# A helical minibinder against a DM13 domain

A phenylalanine in a loop, flanked by an arginine and a proline, marked this site on a DM13 domain-containing protein from Alphaproteobacteria. An 81-residue minibinder faced it with its second and third helices.

Target sequence: MIIGQGAFTPGNGHDLRGGFTLTRQRGGVLMRTSADFFFDGSPEPGWALTLGLPVDAGDQAVQAAATATDFQRLPMNVAVSGEQTGLIPEAIDLDAYNTLFLWCYRFPFILGVGPIERV

Starting binder: GMSKEELLRLLEEIEEDYGGNPNLREGIIQIRSHIDLPRDLKIIVEFLKEAKEEEEDPEVREVFSDLIRDLKAFIRELERQ

Predicted structure:
């Protein structure tokens, strides 16, 4: 059962295109990227869930969110193109967040954001 | 000092010759994206220093050193304005 979806907006000089769906299933929520998904790469990219950070958020806002409960790192790989999936574990409270977030672990700059449209 | 035009030209040269290095490529992207923001550029300097310490190729380490030096000079010029 699809419970959410969204489209990505790139940030901080990167190219990030496409969108995603969130599907409730046994064990958690399946995130699936669209067939036209594209990400131009970074040294150590990662997915996260956040509350309301804009794509142009500065380093201080990102660092503050990363140390608060507003920022949940996801244990999912970042692929560079195409339809791909990752499981958001059941233990993560998806309802606490409103945005799927792509960032780099090497510095506090946002690579892209995808606000979640609940269905 | 280092002008914005001189820095951007250096970035093009590094990208052409060393753009396959993922840390140099990322540094170039972030410098361009934050070119007028000295606080963010200082964060990029620290990233470049860490990347240089990880780099094993002495030629590439020299490229990191040159970029860090010139970026710092640019930041000082930007802060004077």
């Amino acid at each position: 059962m699809i419970i959410g979806q969204g489209a990505f907006t790139p940030g901080n000089g990167h190219d990030l295109r496409g969108g995603f769906t969130l599907t409730r299933q046994r064990g958690g929520v399946l995130m699936r990227t669209s067939a036209d998904f594209f990400f131009d790469g970074s040294p150590e990219p990662g997915w996260a869930l956040t509350l309301g950070l804009p794509v142009d958020a500065g380093d201080q806002a990102v660092q503050a969110a990363a140390t608060a409960t507003d920022f949940q790192r996801l244990p999912m790989n970042v692929a560079v193109s195409g339809e791909q999936t990752g499981l958001i574990p059941e233990a993560i409270d998806l309802d606490a967040y409103n945005t799927l977030f792509l960032w780099c672990y090497r510095f506090p700059f946002i690579l892209g954001v995808g606000p979640i449209e609940r269905v | 000092g280092m002008s914005k035009e001189e820095l951007l030209r250096l970035l093009e040269e590094i990208e052409e010759d060393y753009g396959g290095n993922p840390n140099l490529r990322e540094g170039i992207i972030q410098i361009r994206s934050h070119i007028d923001l000295p606080r963010d550029l200082k964060i990029i300097v620290e990233f470049l220093k860490e990347a240089k310490e990880e780099e094993e190729d002495p030629e590439v380490r020299e490229v990191f050193s040159d970029l860090i030096r010139d970026l710092k000079a640019f930041i000082r010029e930007l802060e004077r304005q």

All structures were modelled, and every effect on binding was a prediction, not a measurement.

That residue, target Phe107, formed an aromatic patch with Phe109 on the adjoining strand. Target loops bearing Asn12 to His14 and Asp40 to Pro43 offered polar groups nearby. A script made swaps in the binder, always starting from the best design so far, and they were carried forward only where stated.

## Design 1

The swaps p.Asn23Met and p.Gly27Ala altered helix 2, where Asn23 had grazed target Pro43 and Arg106 and Gly27 had made no lasting contact. Predicted target engagement improved relative to the start, and both were kept.

Met23 rested against target Pro43 and Arg106, and Ala27 against Phe107. Binder Arg25 gained a hydrogen bond to the target Gly41 backbone, while salt bridges to target Asp40 and Asp59 disappeared, as did a like-charge encounter between binder Asp40 and target Asp59. Added nonpolar contact may have helped, though neither swap was tested alone.

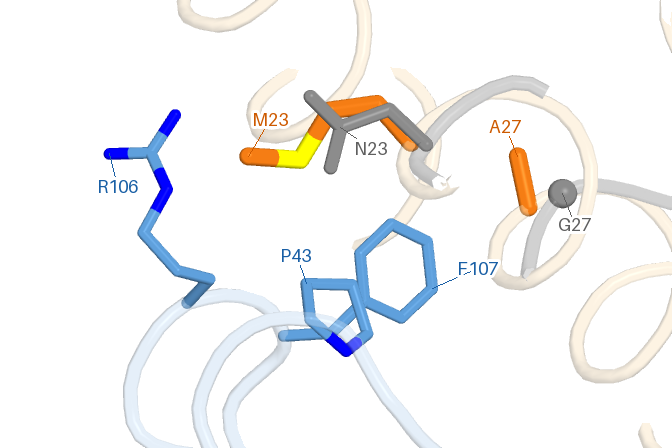
Swaps p.Asn23Met and p.Gly27Ala, old side chains gray and new ones orange, with target Pro43, Arg106 and Phe107 in blue. The close-ups each come from a single predicted structure, whose polar contacts are dashed; only those that persist from model to model count as bonds in the text.

## Design 2

This design paired p.Gln30His in helix 2 with p.Phe47Tyr in helix 3. Gln30 had touched both target phenylalanines and hydrogen-bonded to the Asn12 backbone, while Phe47 had lain against target Arg106 and Phe107. Predicted affinity was compromised.

His30 preserved the glutamine's contacts, and Tyr47 exchanged target Arg106 for Pro108. These modest changes did not clearly explain the result.

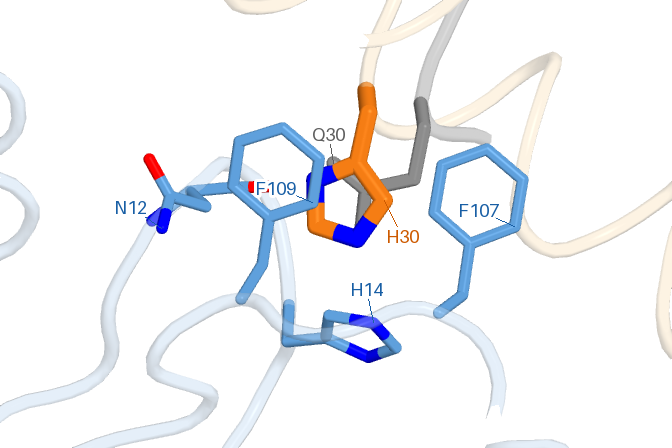
Swap p.Gln30His with target Asn12, His14, Phe107 and Phe109.

## Design 3

The swap p.Phe47Glu replaced the ring lying against target Arg106 and Phe107 with an acid. It was predicted to be affinity-enhancing and was carried forward.

Glu47 kept both neighbours and added target Pro108. Binder Glu26 reached target Cys104 and binder Ile43 reached Pro108, although binder Gln30 lost its hydrogen bond. Glu47 formed no salt bridge, so a slimmer, more flexible side chain may simply have fitted this loop better.

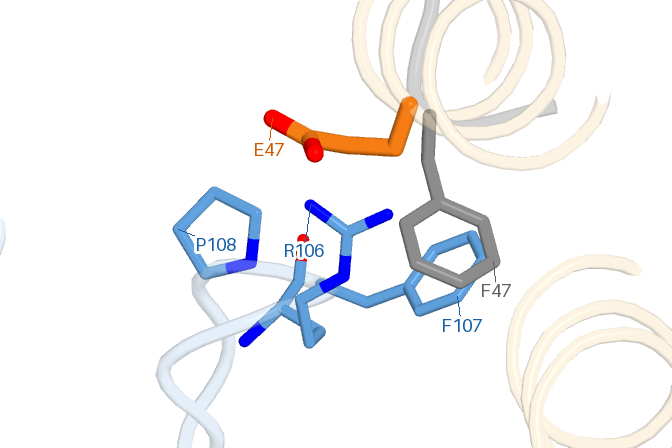
Swap p.Phe47Glu with target Arg106, Phe107 and Pro108.

## Design 4

Helix 2 received p.Glu26Arg and p.His34Val. Glu26 had hydrogen-bonded to target His14 amid Pro43, Cys104 and Phe107, and His34 had touched target Asn12 and Phe109. Predicted engagement fell sharply relative to the best design so far.

The binder could not be placed reliably, leaving its contacts unknown. A long cation may have been a poor substitute for a hydrogen-bond acceptor, but either swap could have been responsible.

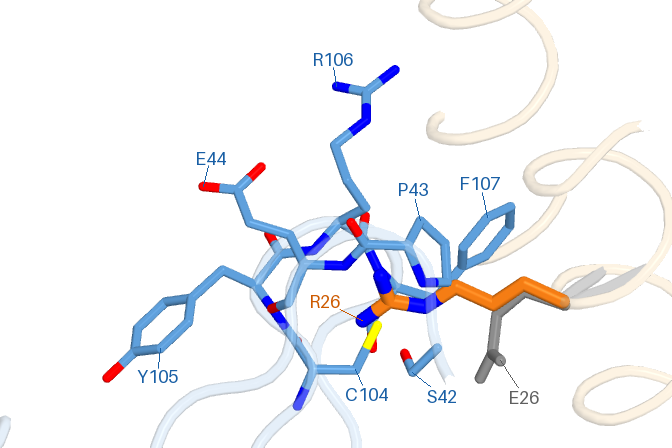
Swap p.Glu26Arg, laid onto the earlier design's pose, near target Pro43, Cys104, Arg106 and Phe107.

## Design 5

The swap p.Ile29Ser shortened a helix 2 side chain that had covered target Gly13 and His14. Modelled affinity was compromised.

Ser29 hydrogen-bonded to the target Asn12 backbone but gave up that packing. The new bond, made in competition with water, probably did not repay the lost surface.

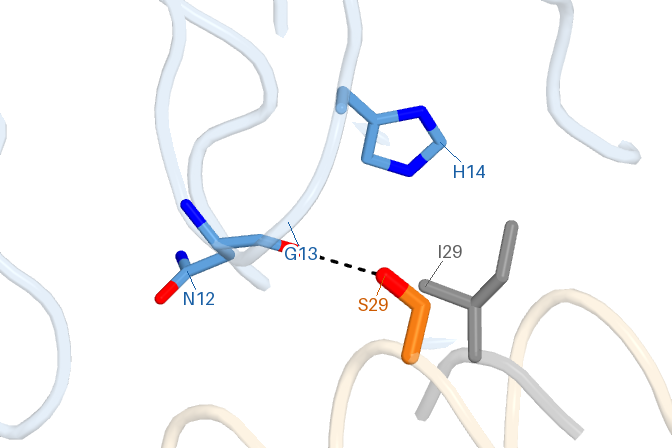
Swap p.Ile29Ser with target Asn12, Gly13 and His14.

## Design 6

Here p.Arg25Glu in helix 2 accompanied p.Asp40Leu in helix 3. Arg25 had hydrogen-bonded to the backbone of target Asp40 and Gly41, and the binder's own Asp40 had touched target Phe109. The pair was predicted to be strongly affinity-reducing.

Leu40 still met Phe109, but Glu25 found no stable partner, and binder residues 26, 33 and 34 each lost some packing. Glutamate cannot donate hydrogen bonds to backbone carbonyls as arginine does, which probably contributed.

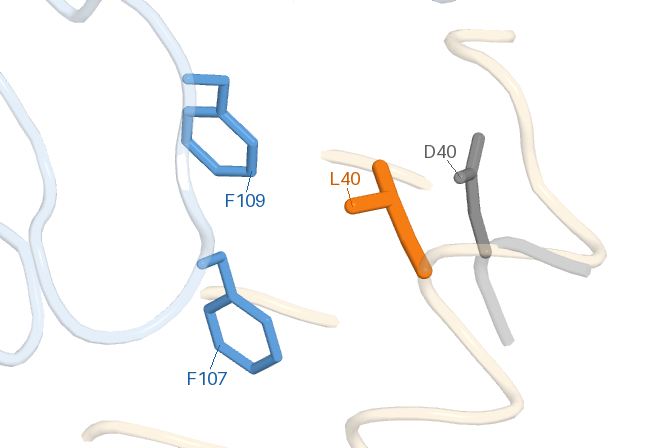
Swap p.Asp40Leu with target Phe107 and Phe109.

## Design 7

The single swap p.Asp40His changed the binder acid beside target Phe109. Computed engagement was reduced relative to the best design so far.

His40 kept that contact. Binder Gln30 and His34 gained hydrogen bonds to target Asn12, while binder Glu26 left target Cys104. This mixed exchange offered no clear explanation.

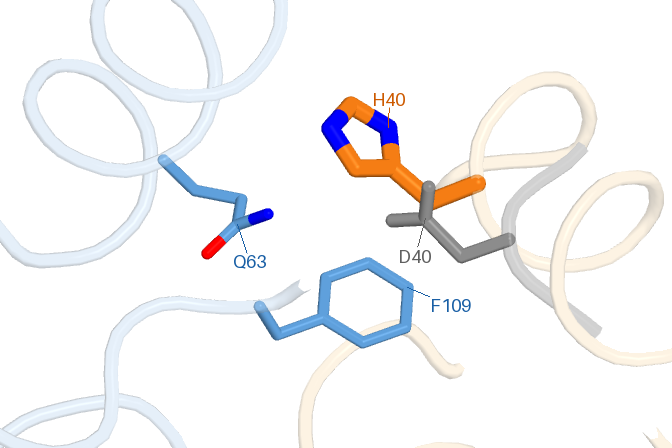
Swap p.Asp40His with target Gln63 and Phe109.

## Design 8

The swap p.Arg25Val replaced the arginine that had bonded to the backbone of target Asp40 and Gly41. Expected affinity was compromised.

Val25 made no persistent contact, and the remaining interface was unchanged. Reaching this loop seemed to require a long hydrogen-bond donor.

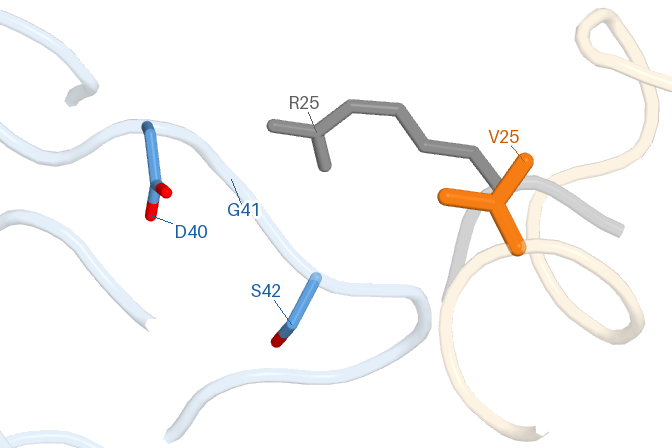
Swap p.Arg25Val with target Asp40, Gly41 and Ser42.

## Design 9

The adjacent swaps p.Ser33Arg and p.His34Val changed helix 2 residues that had both touched target Asn12, with His34 also meeting Phe109. They were predicted to be strongly affinity-reducing.

Arg33 hydrogen-bonded to Asn12 and reached Phe109, but Val34 lost touch with the target. Binder Ile29 also parted from target His14, and binder Asp40 from Phe109. The arginine's gains apparently could not offset this wider loosening.

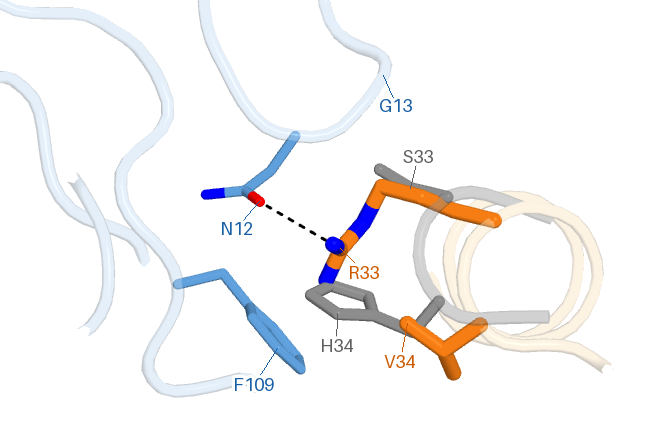
Swaps p.Ser33Arg and p.His34Val with target Asn12, Gly13 and Phe109.

## Design 10

This design combined p.Met23Gln and p.Glu26Tyr. Met23 had lain against target Pro43, Arg106 and Phe107, and Glu26 had bonded to target His14 beside Pro43, Cys104 and Phe107. Predicted engagement dropped far below that of the best design so far.

No dependable arrangement of the complex emerged. As in design 4, replacing Glu26 with something larger was a plausible cause, but the second swap prevented attribution.

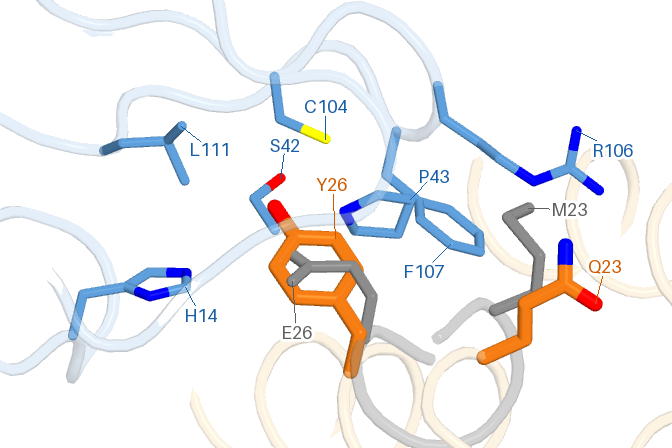
Swaps p.Glu26Tyr and p.Met23Gln near target His14, Pro43, Cys104, Arg106 and Phe107.

## Design 11

The swap p.His34Trp enlarged the ring that had rested on target Asn12 and Phe109. Modelled affinity was severely compromised.

Trp34 kept both contacts and added target Gly58 and Asp59. However, binder Glu26, Asp40 and Ile43 separated from target Cys104, Phe109 and Pro108, respectively. The bulky indole probably gained its contacts by unseating the helices.

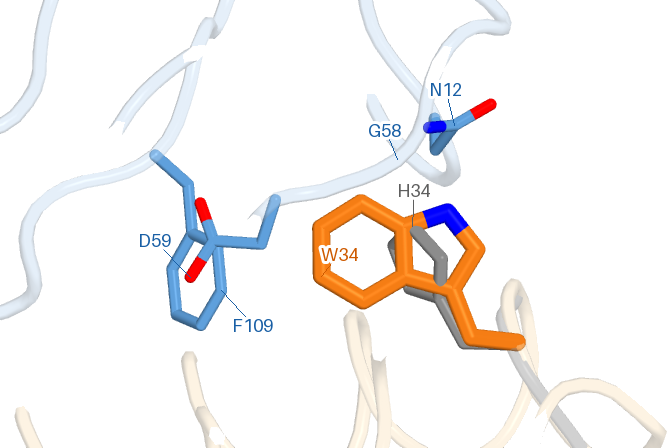
Swap p.His34Trp, with the old binder laid onto the new pose, beside target Asn12, Gly58, Asp59 and Phe109.

## Design 12

The swaps p.Met23Ile and p.His34Arg changed the methionine on target Pro43, Arg106 and Phe107 and the histidine on target Asn12 and Phe109. Together they were computed to be affinity-reducing.

Ile23 retained the methionine's partners, whereas Arg34 held only Phe109. The missing Asn12 contact was a likely contributor, although branching at position 23 could also have mattered.

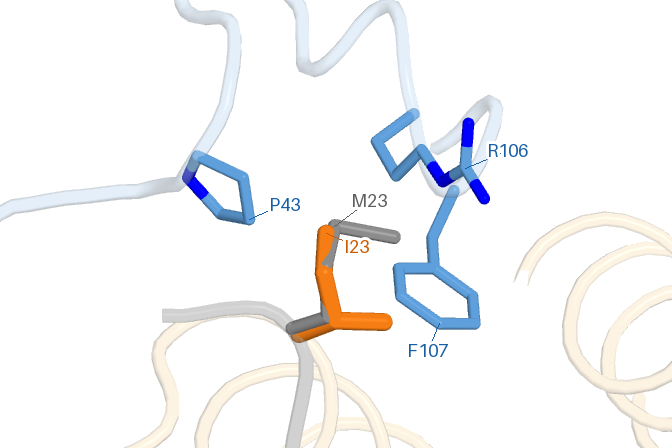
Swap p.Met23Ile with target Pro43, Arg106 and Phe107.

## Design 13

The swap p.His34Asp put a short acid in place of the ring against target Asn12 and Phe109. Predicted engagement was greatly reduced relative to the best design so far.

Asp34 only brushed those residues, and the same packing was lost elsewhere as with tryptophan. A carboxylate is costly to dehydrate beside an aromatic ring, and histidine's intermediate size and flat shape appeared to suit the space.

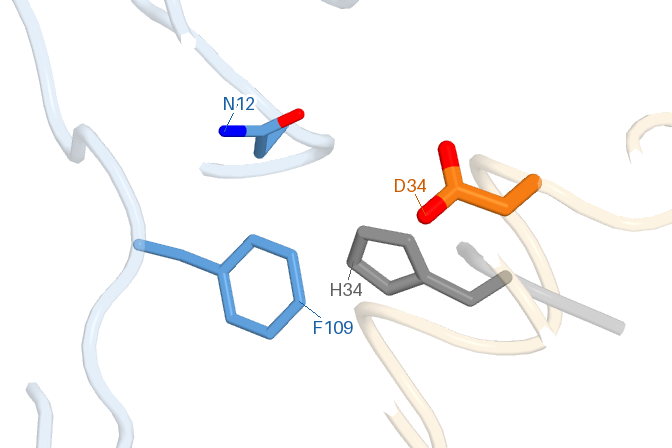
Swap p.His34Asp with target Asn12 and Phe109.

## Design 14

Helix 3 received p.Asp40Arg and p.Glu50Gln. Binder Asp40 had touched target Phe109, and Glu50 had formed a salt bridge with target Arg106. Expected affinity was heavily compromised.

Arg40 stayed on Phe109 and hydrogen-bonded to the target Asp56 backbone, but Gln50 scarcely reached Arg106. Losing the charge pair probably hurt, though the swap at position 40 may have shared the cost.

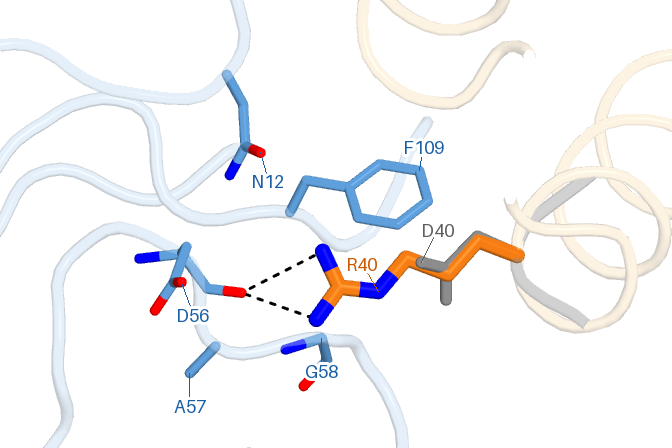
Swap p.Asp40Arg, with the old binder laid onto the new pose, near target Asn12, Asp56 and Phe109.

## Design 15

This design joined p.Ile29His to p.Leu48Val. Ile29 had covered target Gly13 and His14, and Leu48 in helix 3 had touched target Phe107. The pair was predicted to be affinity-reducing.

His29 lay against Gly13 and bonded to its backbone but lost His14, while Val48 still met Phe107. Binder Gln30 replaced His34 against target Asn12. As with serine at position 29, a hydrogen bond may have been poor compensation for lost packing, although the smaller valine could have contributed.

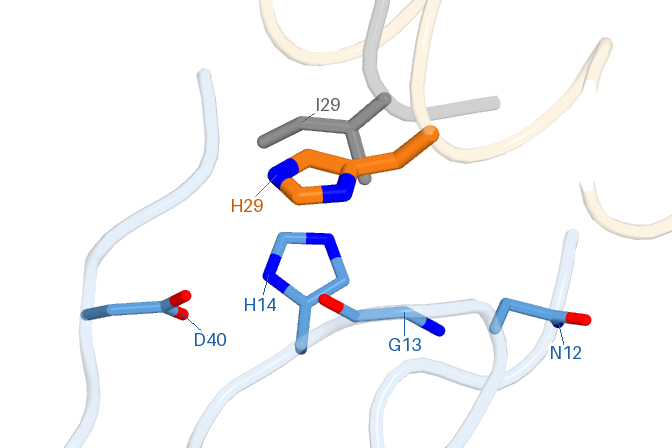
Swap p.Ile29His with target Asn12, Gly13, His14 and Asp40.

## Design 16

The swaps p.Ile29Ser and p.Glu50Trp replaced the isoleucine over target Gly13 and His14 and the acid paired with target Arg106. Computed engagement fell steeply relative to the best design so far.

Ser29 again bonded to the target Asn12 backbone, Trp50 leaned on Arg106, and binder Arg25 lost its bond to the target Asp40 backbone. The decline exceeded that for p.Ile29Ser alone, suggesting that aromatic contact could not replace the salt bridge.

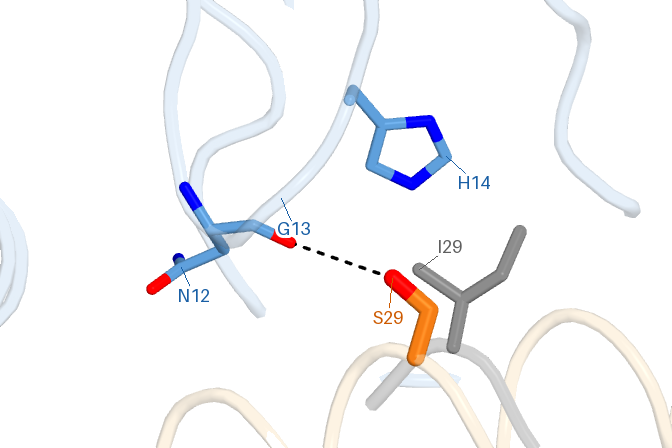
Swap p.Ile29Ser beside target Asn12, Gly13 and His14.

## Design 17

The swaps p.Met23Asn and p.Glu47Gln introduced two amides. Met23 had rested on target Pro43, Arg106 and Phe107, and Glu47 on target Arg106, Phe107 and Pro108. Predicted affinity improved, and both were kept.

Asn23 only skimmed the methionine's partners, while Gln47 retained all of the glutamate's. The contacts did not explain the gain, but it suggested that neither methionine at 23 nor a charge at 47 was essential.

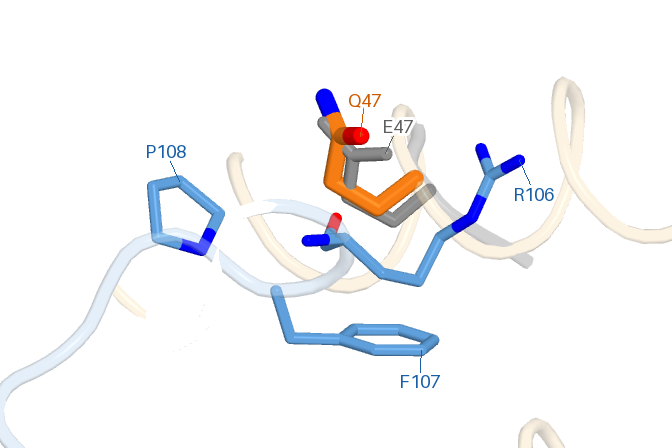
Swap p.Glu47Gln with target Arg106, Phe107 and Pro108.

## The resulting binder

Design 17 was the best overall: GMSKEELLRLLEEIEEDYGGNPNLREAIIQIRSHIDLPRDLKIIVEQLKEAKEEEEDPEVREVFSDLIRDLKAFIRELERQ

Its interface was modelled with confidence, and its predicted binding was far better than that of the start. Because position 23 had reverted, the whole difference lay in p.Gly27Ala and p.Phe47Gln together.

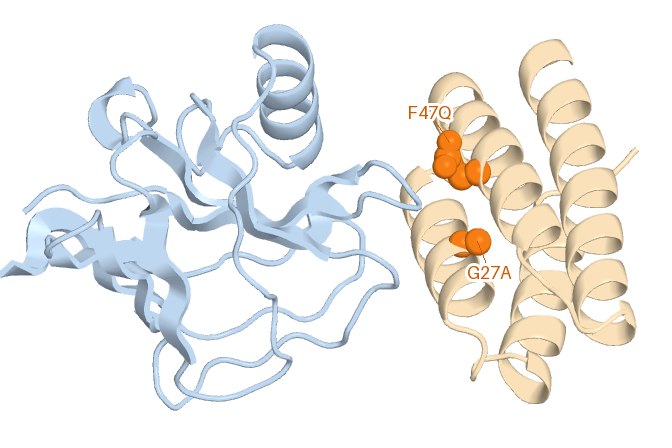
The whole final complex, with the target pale blue, the binder pale orange and side chains differing from the start as orange spheres.

## What the target wanted

The predictions favored compact packing around target Phe107, Pro108 and Phe109. Binder Ala27, Gln30, Asp40, Ile43, Ile44 and Leu48 supplied it, together with a flexible glutamine or glutamate at 47 in place of an aromatic ring.

Along helix 2, they favored a long donor, Arg25, for the backbone of target Asp40 and Gly41, a nonpolar Ile29 over target Gly13 and His14, and a medium-sized ring, His34, against target Asn12 and Phe109. Binder Glu26 at target His14 and binder Glu50 at target Arg106 also appeared worth keeping, although both were changed only in paired swaps. Binder Glu54 formed a further, untested salt bridge to Arg106.

The predictions argued against shortening Arg25, replacing His34 with a bulkier or charged residue, exchanging binder Asp40, or removing the acids at 26 and 50. They also disfavored trading packing for a new hydrogen bond, or gaining contacts at one position while loosening the rest of the interface.